# Mutational analysis of a minibinder against a sigma-70 region 2 domain protein

The surface covered by the binder was a largely helical, partly nonpolar face of an RNA polymerase sigma-70 region 2 domain-containing protein from a Verrucomicrobiota bacterium. All structures and outcomes described here were predicted by computation, and none was measured.

Target sequence: MDNHEQFTRRWTEAQPIVAGYINAVVADFQEAEDLLQNVAVILLRKFPEYDAQRPFVAWAIGIAKREVLMARRHHARNFLCYPTIAMDNKNVIDNRGHR

Starting binder (91 residues): DKREEIIEAFRRFIDELAETVPSFKSSLEEITLYIGEEPDFLYSSIRLSSKEDLEELRRRFLSSVEIDGFNVYVNVDLEHGRLNIFIEAEE

Predicted starting complex, target first:
Amino acid sequence: MDNHEQFTRRWTEAQPIVAGYINAVVADFQEAEDLLQNVAVILLRKFPEYDAQRPFVAWAIGIAKREVLMARRHHARNFLCYPTIAMDNKNVIDNRGHR
Amino acid sequence: DKREEIIEAFRRFIDELAETVPSFKSSLEEITLYIGEEPDFLYSSIRLSSKEDLEELRRRFLSSVEIDGFNVYVNVDLEHGRLNIFIEAEE
């Protein structure tokens, strides 16, 4: 069984859980979907280095957590680059996080 | 050490769930638990037989909860009957 088949099997089981994590910590649906896609790409590229003694879900969640933290840092830097908007950027969760 | 603290935070959160939803323990079918080796992070997936309990938990835990310096995030997967719990240090 080649690497792509092994990755696909493990990712199929892990994806709902990783998506659950990202959706729990990221309010904007499009951002969460973009992050999930980025995580999948990273996991695929790093799969040859994956340590099979480590649970795949735990490894995948660790990568997702790093990607969420990176996205938060980019949001903060972007708002700091907009002198007027920095005063208004985080006041309200609008209907983007509708439920 | 922080691993022991995060496990205790998980246990306390489970106690809160059992107090919040009276049928939680009787609805419980499966618990899986993963603890990250690098970060102080815990993931748990809990299968519940009652969709009504899952819907109530989804309504009650829309925001994160803080326990002992950890943030607890909850995601309800109604399609697969799972309560997904994520615990991580605040910083």

The site included the target's helical stretches Pro16 to Val25 and Val57 to Leu69, with nearby loops. The starting binder could not be placed on it reliably. Each round mutated the template, meaning the best design up to that point, and was compared with it.

1. The predicted hold of E38W/Y43F/F86L on the target was looser than the template's. The mutations put a bulky ring in a loop, removed a hydroxyl from strand 2 and shrank a side chain on strand 5. Neither design docked reliably, so contacts could not explain the decline.

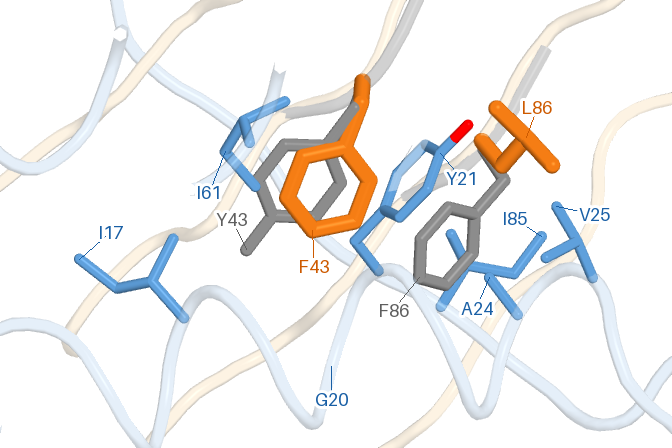
F86L and Y43F near target Ile17, Tyr21 and Ile61, with old side chains gray, new ones orange and target residues blue. Throughout, dashed lines are the polar contacts of just the one model drawn; the text follows the consensus of the predictions, so the two can differ.

2. In the E38K/F41H/Y73E variant, the modelled interaction was weakened. A loop charge was reversed, and aromatic residues on strands 2 and 4 became more polar. The binder's position remained uncertain.

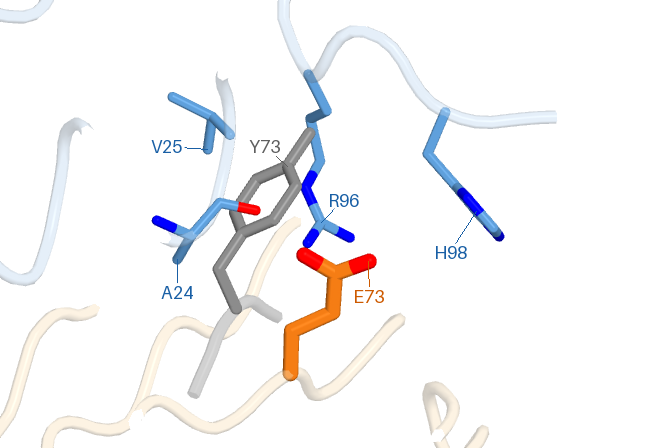
Y73E with target Ala24, Val25, Arg96 and His98.

3. The set L62F/F86M/E88Q was predicted to underperform the template. It added a ring to a loop and took both a ring and a charge from strand 5, without yielding an interpretable interface.

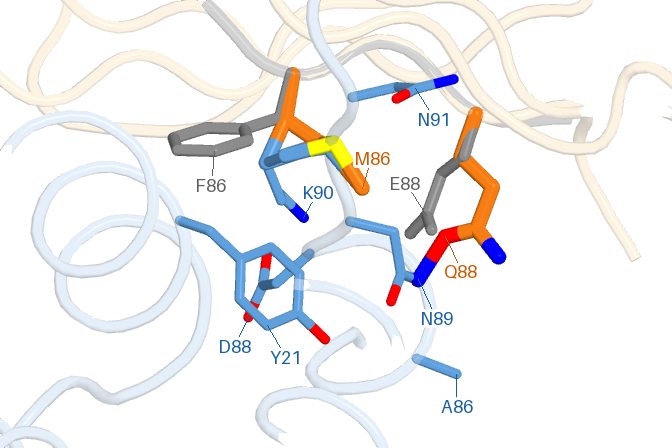
F86M and E88Q with target Tyr21, Asp88 and Lys90.

4. Y34I/Y43W/N75L hurt predicted binding. Strands 1, 2 and 4 all became more hydrophobic, but this was not enough to define a binding mode.

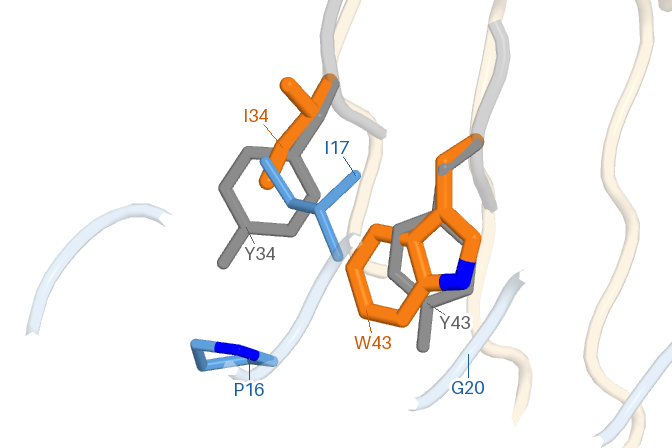
Y43W and Y34I with target Pro16, Ile17 and Gly20.

5. Under F41L/L62Y/Y73R, the computed interface became weaker. Strands 2 and 4 each lost an aromatic ring and a loop gained one. No dependable contacts emerged.

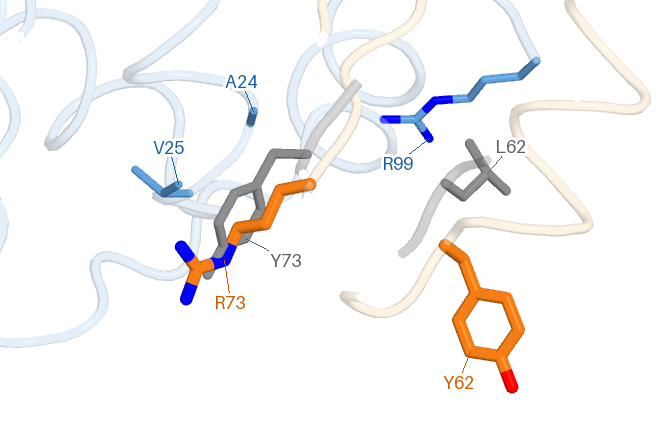
Y73R and L62Y with target Ala24, Val25 and Arg99.

6. Introducing E38Q/D40S/F86M lowered predicted binding. Two acidic loop residues were neutralized and Phe86 became a flexible methionine. The complex stayed unresolved, as did the cause.

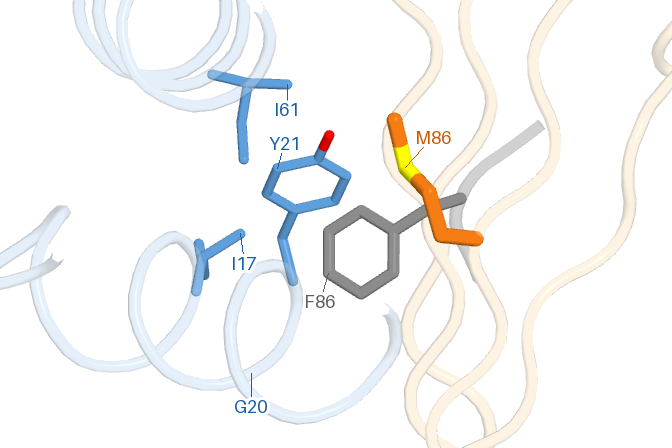
F86M with target Ile17, Gly20, Tyr21 and Ile61.

7. F41E/Y73L/F86M had a looser modelled hold than the template. It removed rings from strands 2, 4 and 5 and again lacked a credible placement. The starting sequence remained the template.

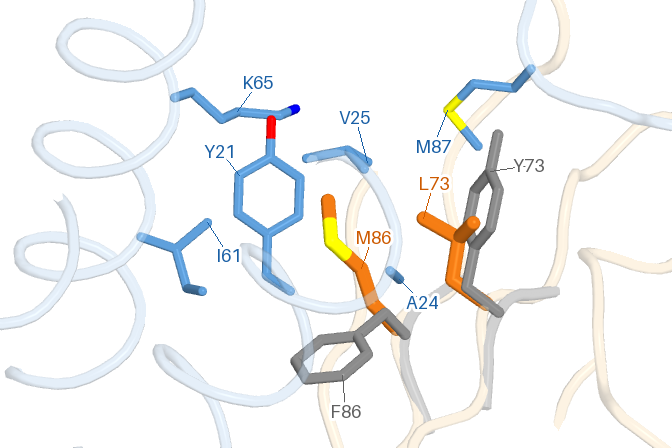
Y73L and F86M with target Tyr21, Ala24, Val25 and Ile61.

8. In the Y43V/E66F/E88F variant, the predicted interaction was strengthened, and a defined complex appeared. Binder Val43 on strand 2 rested against target Ile61, while Phe88 on strand 5 lay against target Tyr21 and Lys65. Phe66 on strand 3 made no persistent contact.

A compact valine plausibly let the sheet approach the helix, and phenylalanine could cover both a tyrosine ring and the hydrocarbon stem of a lysine. Their separate contributions were not isolated. All three mutations were carried forward.

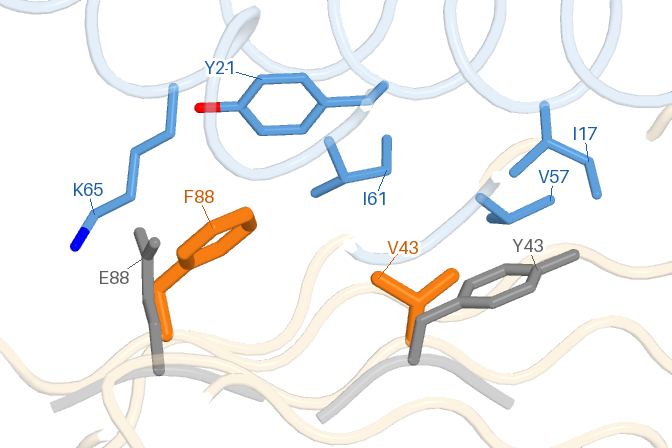
E88F and Y43V with target Tyr21, Ile61 and Lys65.

9. R12K/Y73F/V74S was predicted to underperform the new template, and its placement became uncertain. On strand 4, binder Tyr73 had covered target Ala24 and Val25, and Val74 had grazed Ala24. Arg12 in helix 1 had made no lasting contact. Serine may have supported the strand less well than valine, although the lost tyrosine hydroxyl could also have mattered.

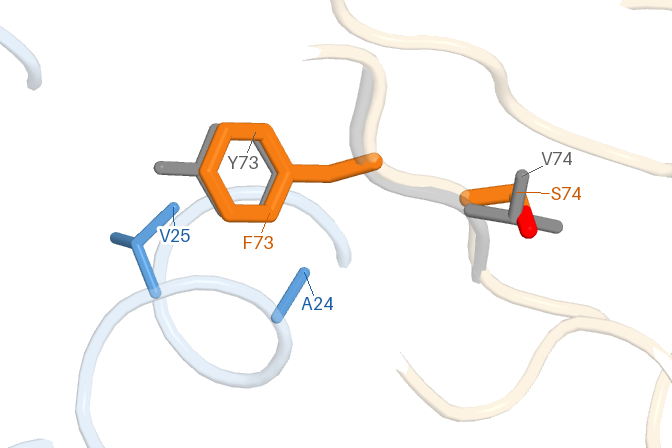
Y73F and V74S with target Ala24 and Val25.

10. Y34F/F66M/F88Y hurt predicted binding severely and left no reliable complex. Binder Tyr34 on strand 1 had contacted target Pro55, Val57 and Ala58, and Phe88 had met Tyr21 and Lys65, whereas Phe66 lay outside the interface. Both contacting rings were retained, suggesting that removing a hydroxyl at 34 or adding one at 88 was poorly accommodated.

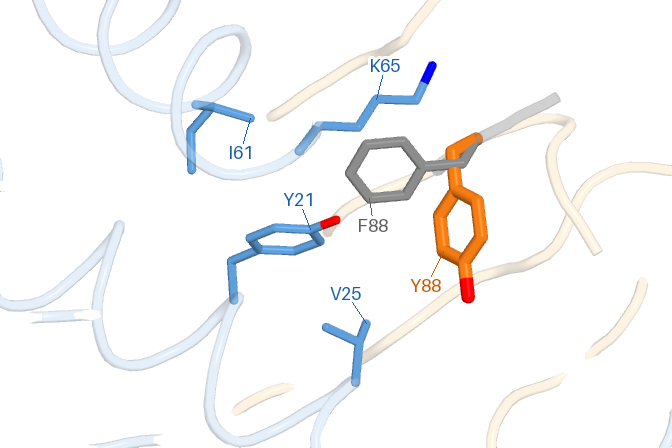
F88Y with target Tyr21, Val25, Ile61 and Lys65.

11. Under E37D/F66M/Y73D, the computed interface became neither clearly stronger nor weaker, although the binder shifted. The shorter Asp37 in the binder's loop kept the salt bridge to target Arg54 but lost the packing that glutamate had provided. Asp73 still contacted target Val25 but no longer Ala24, and Met66 stayed clear of the target.

Position 73 therefore did not appear to require a ring, and F66M seemed an unlikely cause of the decline in round 10. The template was unchanged.

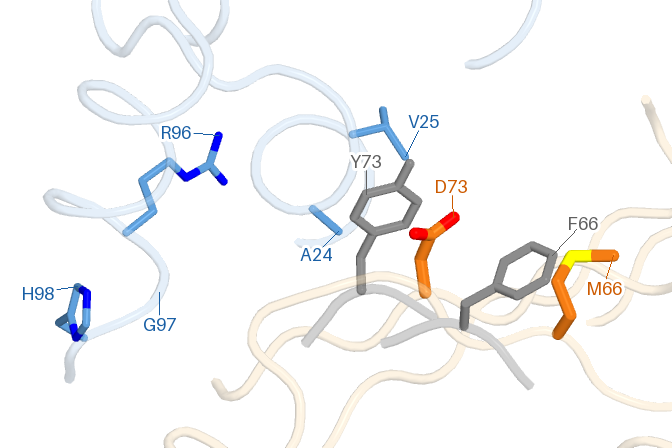
Y73D and F66M with target Ala24, Val25 and Arg96.

12. Introducing Y34H/V65W/F88Y sharply lowered predicted binding, and the docking became unreliable. Histidine offered a smaller, more polar ring to target Pro55, Val57 and Ala58, while tryptophan added bulk at a strand 3 position without steady target contact. As in round 10, positions 34 and 88 changed together, so their effects could not be separated.

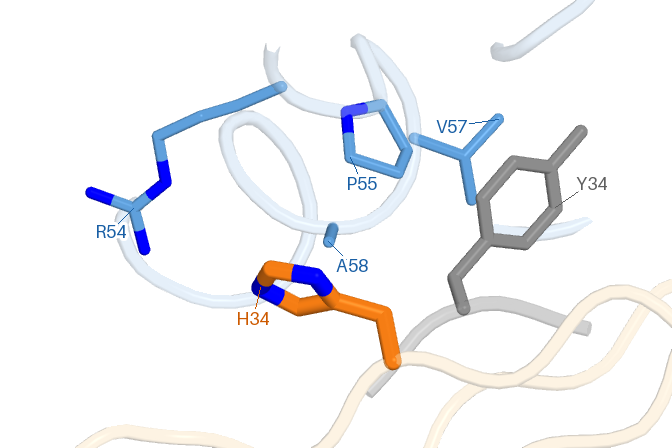
Y34H with target Arg54, Pro55, Val57 and Ala58.

13. The predicted hold of D40S/S63N/Y73G was looser, with no dependable placement. Binder Asp40 had formed a salt bridge with target Lys65, and the loop residue Ser63 had made no regular contact. Glycine left no side chain to cover target Ala24 and Val25 and may have destabilized strand 4. The lost charge was another possible cause.

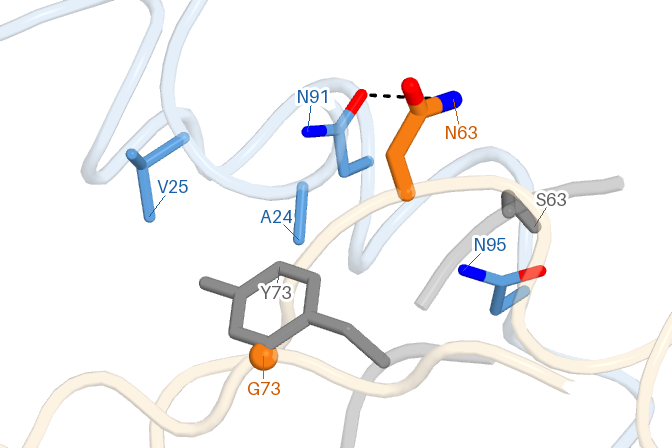
Y73G and S63N with target Ala24, Val25, Asn91 and Asn95.

14. In the F41H/V43L/N75D variant, the modelled interaction was greatly weakened and the defined complex was lost. Binder Phe41 had lain across target Ala58, Ile61 and Gly62, with Val43 also against Ile61 and Asn75 over Gly20. Alanine and glycine leave flat patches on a helix that permit close approach. A polar ring, a longer neighbor or a partly buried charge could each have disturbed that fit.

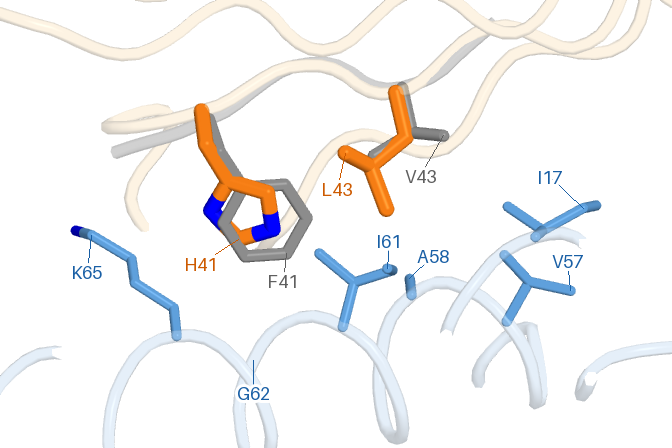
F41H and V43L with target Ala58, Ile61 and Gly62.

15. The set D40E/L48M/S63R was predicted to outperform the template by a wide margin. The binder shifted, and Glu40 did not retain the salt bridge to target Lys65. Met48 on strand 2, like the leucine before it, stayed off the target, while Arg63 gained a light contact with target Met87. Elsewhere, binder Glu90 gained a backbone hydrogen bond to target Lys65, and Glu37 lost its packing and salt bridge with target Arg54.

Neither salt bridge was thus essential. The gain may have come from reseating the binder, since the mutated side chains' own contacts explained little. All three mutations entered the template.

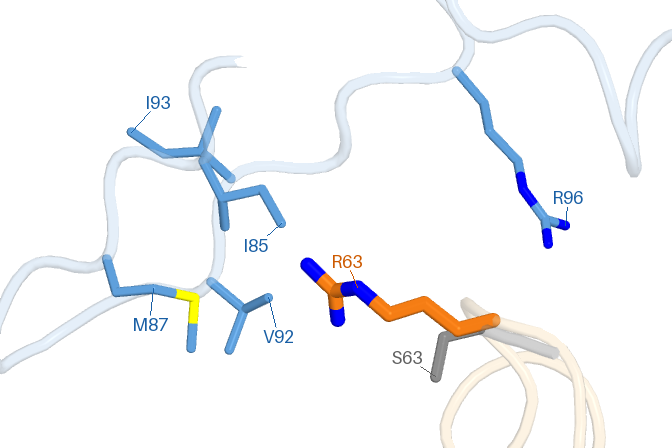
S63R with target Ile85, Met87, Val92 and Ile93.

16. R12K/H80R/N84Y helped predicted binding, with a further shift in position. On strand 5, binder Asn84 had only brushed target Pro16 and Ile17, whereas Tyr84 packed against both. Arg80 kept the loop's contact with Pro16, and Lys12 remained outside the interface. A broad ring suits these nonpolar residues, making N84Y the likeliest contributor, although it was not tested alone. All three mutations were retained.

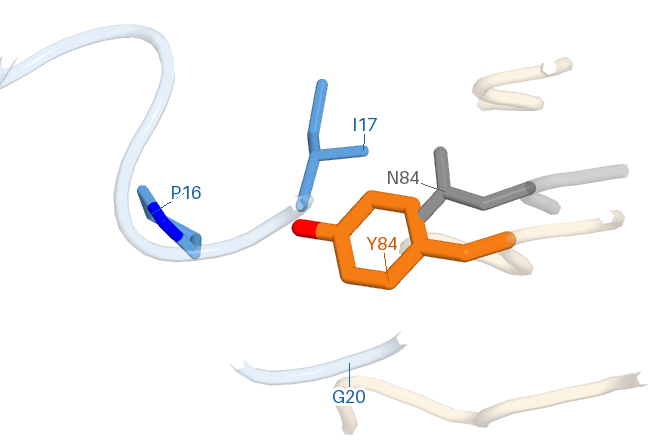
N84Y with target Pro16, Ile17 and Gly20.

17. Under L62I/V74P/Y84F, the computed interface became much weaker and could no longer be located reliably. Binder Leu62 had lightly touched target Ile93, Asp94 and Asn95, and Val74 had skimmed Ala24. Phe84 preserved the ring that had covered Pro16 and Ile17. Proline lacks a backbone NH and may have disrupted strand 4, consistent with the decline that accompanied V74S, though neither was isolated.

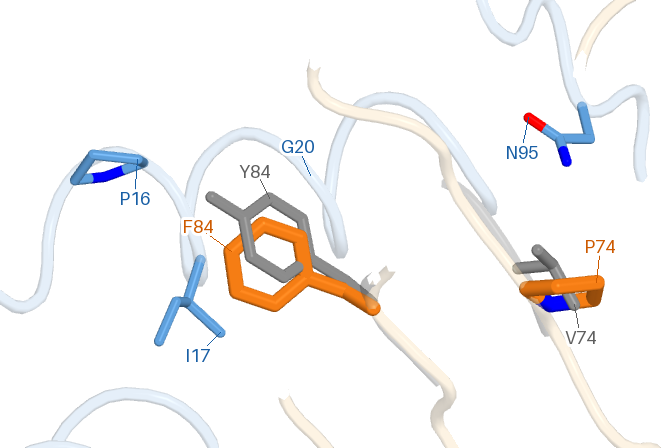
Y84F and V74P with target Pro16, Ile17, Gly20 and Asn95.

18. Introducing L62K/Y73F/E79K markedly lowered predicted binding, and the binder moved. Lys62 lost the light contacts with target Ile93, Asp94 and Asn95. Phe73 still met target Val25, and loop position 79 made no steady contact before or after. The backbone hydrogen bond from binder Glu90 to target Lys65 disappeared. Its loss may have contributed, but the contacts did not reveal which mutation was responsible.

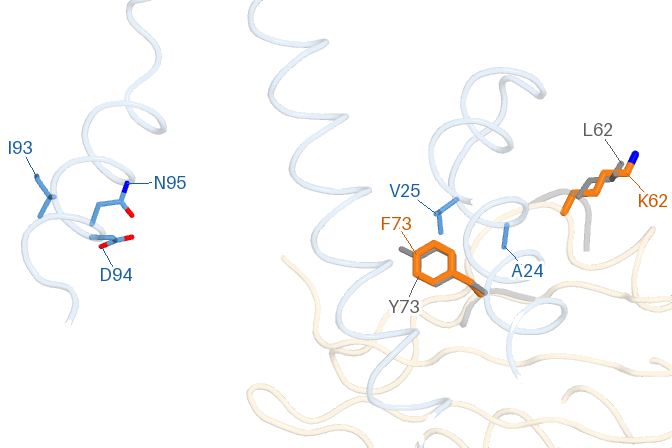
Y73F and L62K with target Val25, Ile93, Asp94 and Asn95.

19. F41V/R58T/F86I had a far looser predicted hold and no trustworthy placement. Binder Phe86 had bridged both target helices through Ile17, Gly20, Tyr21 and Ile61, while Phe41 had covered Ala58, Ile61 and Gly62. Arg58 in binder helix 2 had no persistent contact. The smaller branched side chains probably could not fill the space left by the rings.

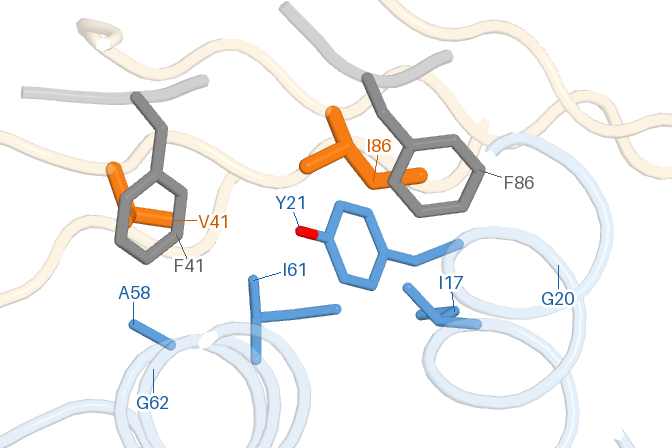
F86I and F41V with target Ile17, Tyr21, Ala58 and Ile61.

The best design overall came from round 16 and carried R12K/D40E/Y43V/L48M/S63R/E66F/H80R/N84Y/E88F. It was predicted to bind far better than the starting sequence, through a confidently modelled interface.

Final binder: DKREEIIEAFRKFIDELAETVPSFKSSLEEITLYIGEEPEFLVSSIRMSSKEDLEELRRRFLRSVFIDGFNVYVNVDLERGRLYIFIFAEE

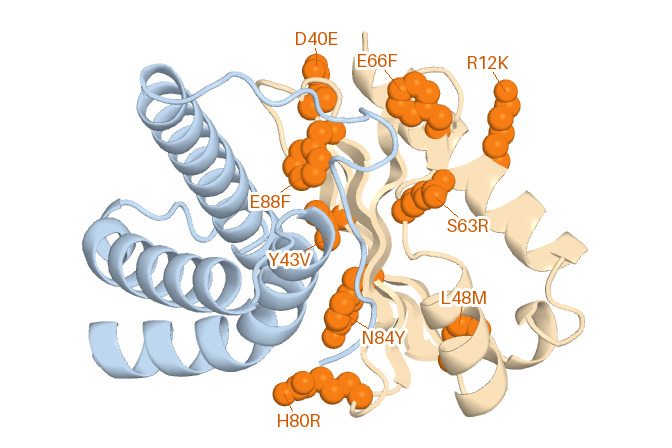
The final complex, with the target pale blue, the binder pale orange and side chains that differ from the start as orange spheres.

The predictions favored a binder sheet presenting aromatic and compact nonpolar side chains to the two target helices. At its center, binder Phe41, Val43, Phe86 and Phe88 surrounded target Ile61, with the latter two also meeting Tyr21. Binder Tyr34 covered target Pro55 and Val57, while Tyr84 and Arg80 met Pro16. Neutral binder Asn75 lay over target Gly20, and the Glu90 backbone bonded to target Lys65. Binder position 73, against target Val25, tolerated aspartate in one background, and the salt bridges to target Arg54 and Lys65 were dispensable.

With the caveat that no mutation was tested alone, the predictions argued against smaller or polar replacements at binder positions 41 and 86, side chains larger than valine at 43, tyrosine at 88, replacement of Tyr34, and glycine at 73 or serine or proline at 74 in strand 4.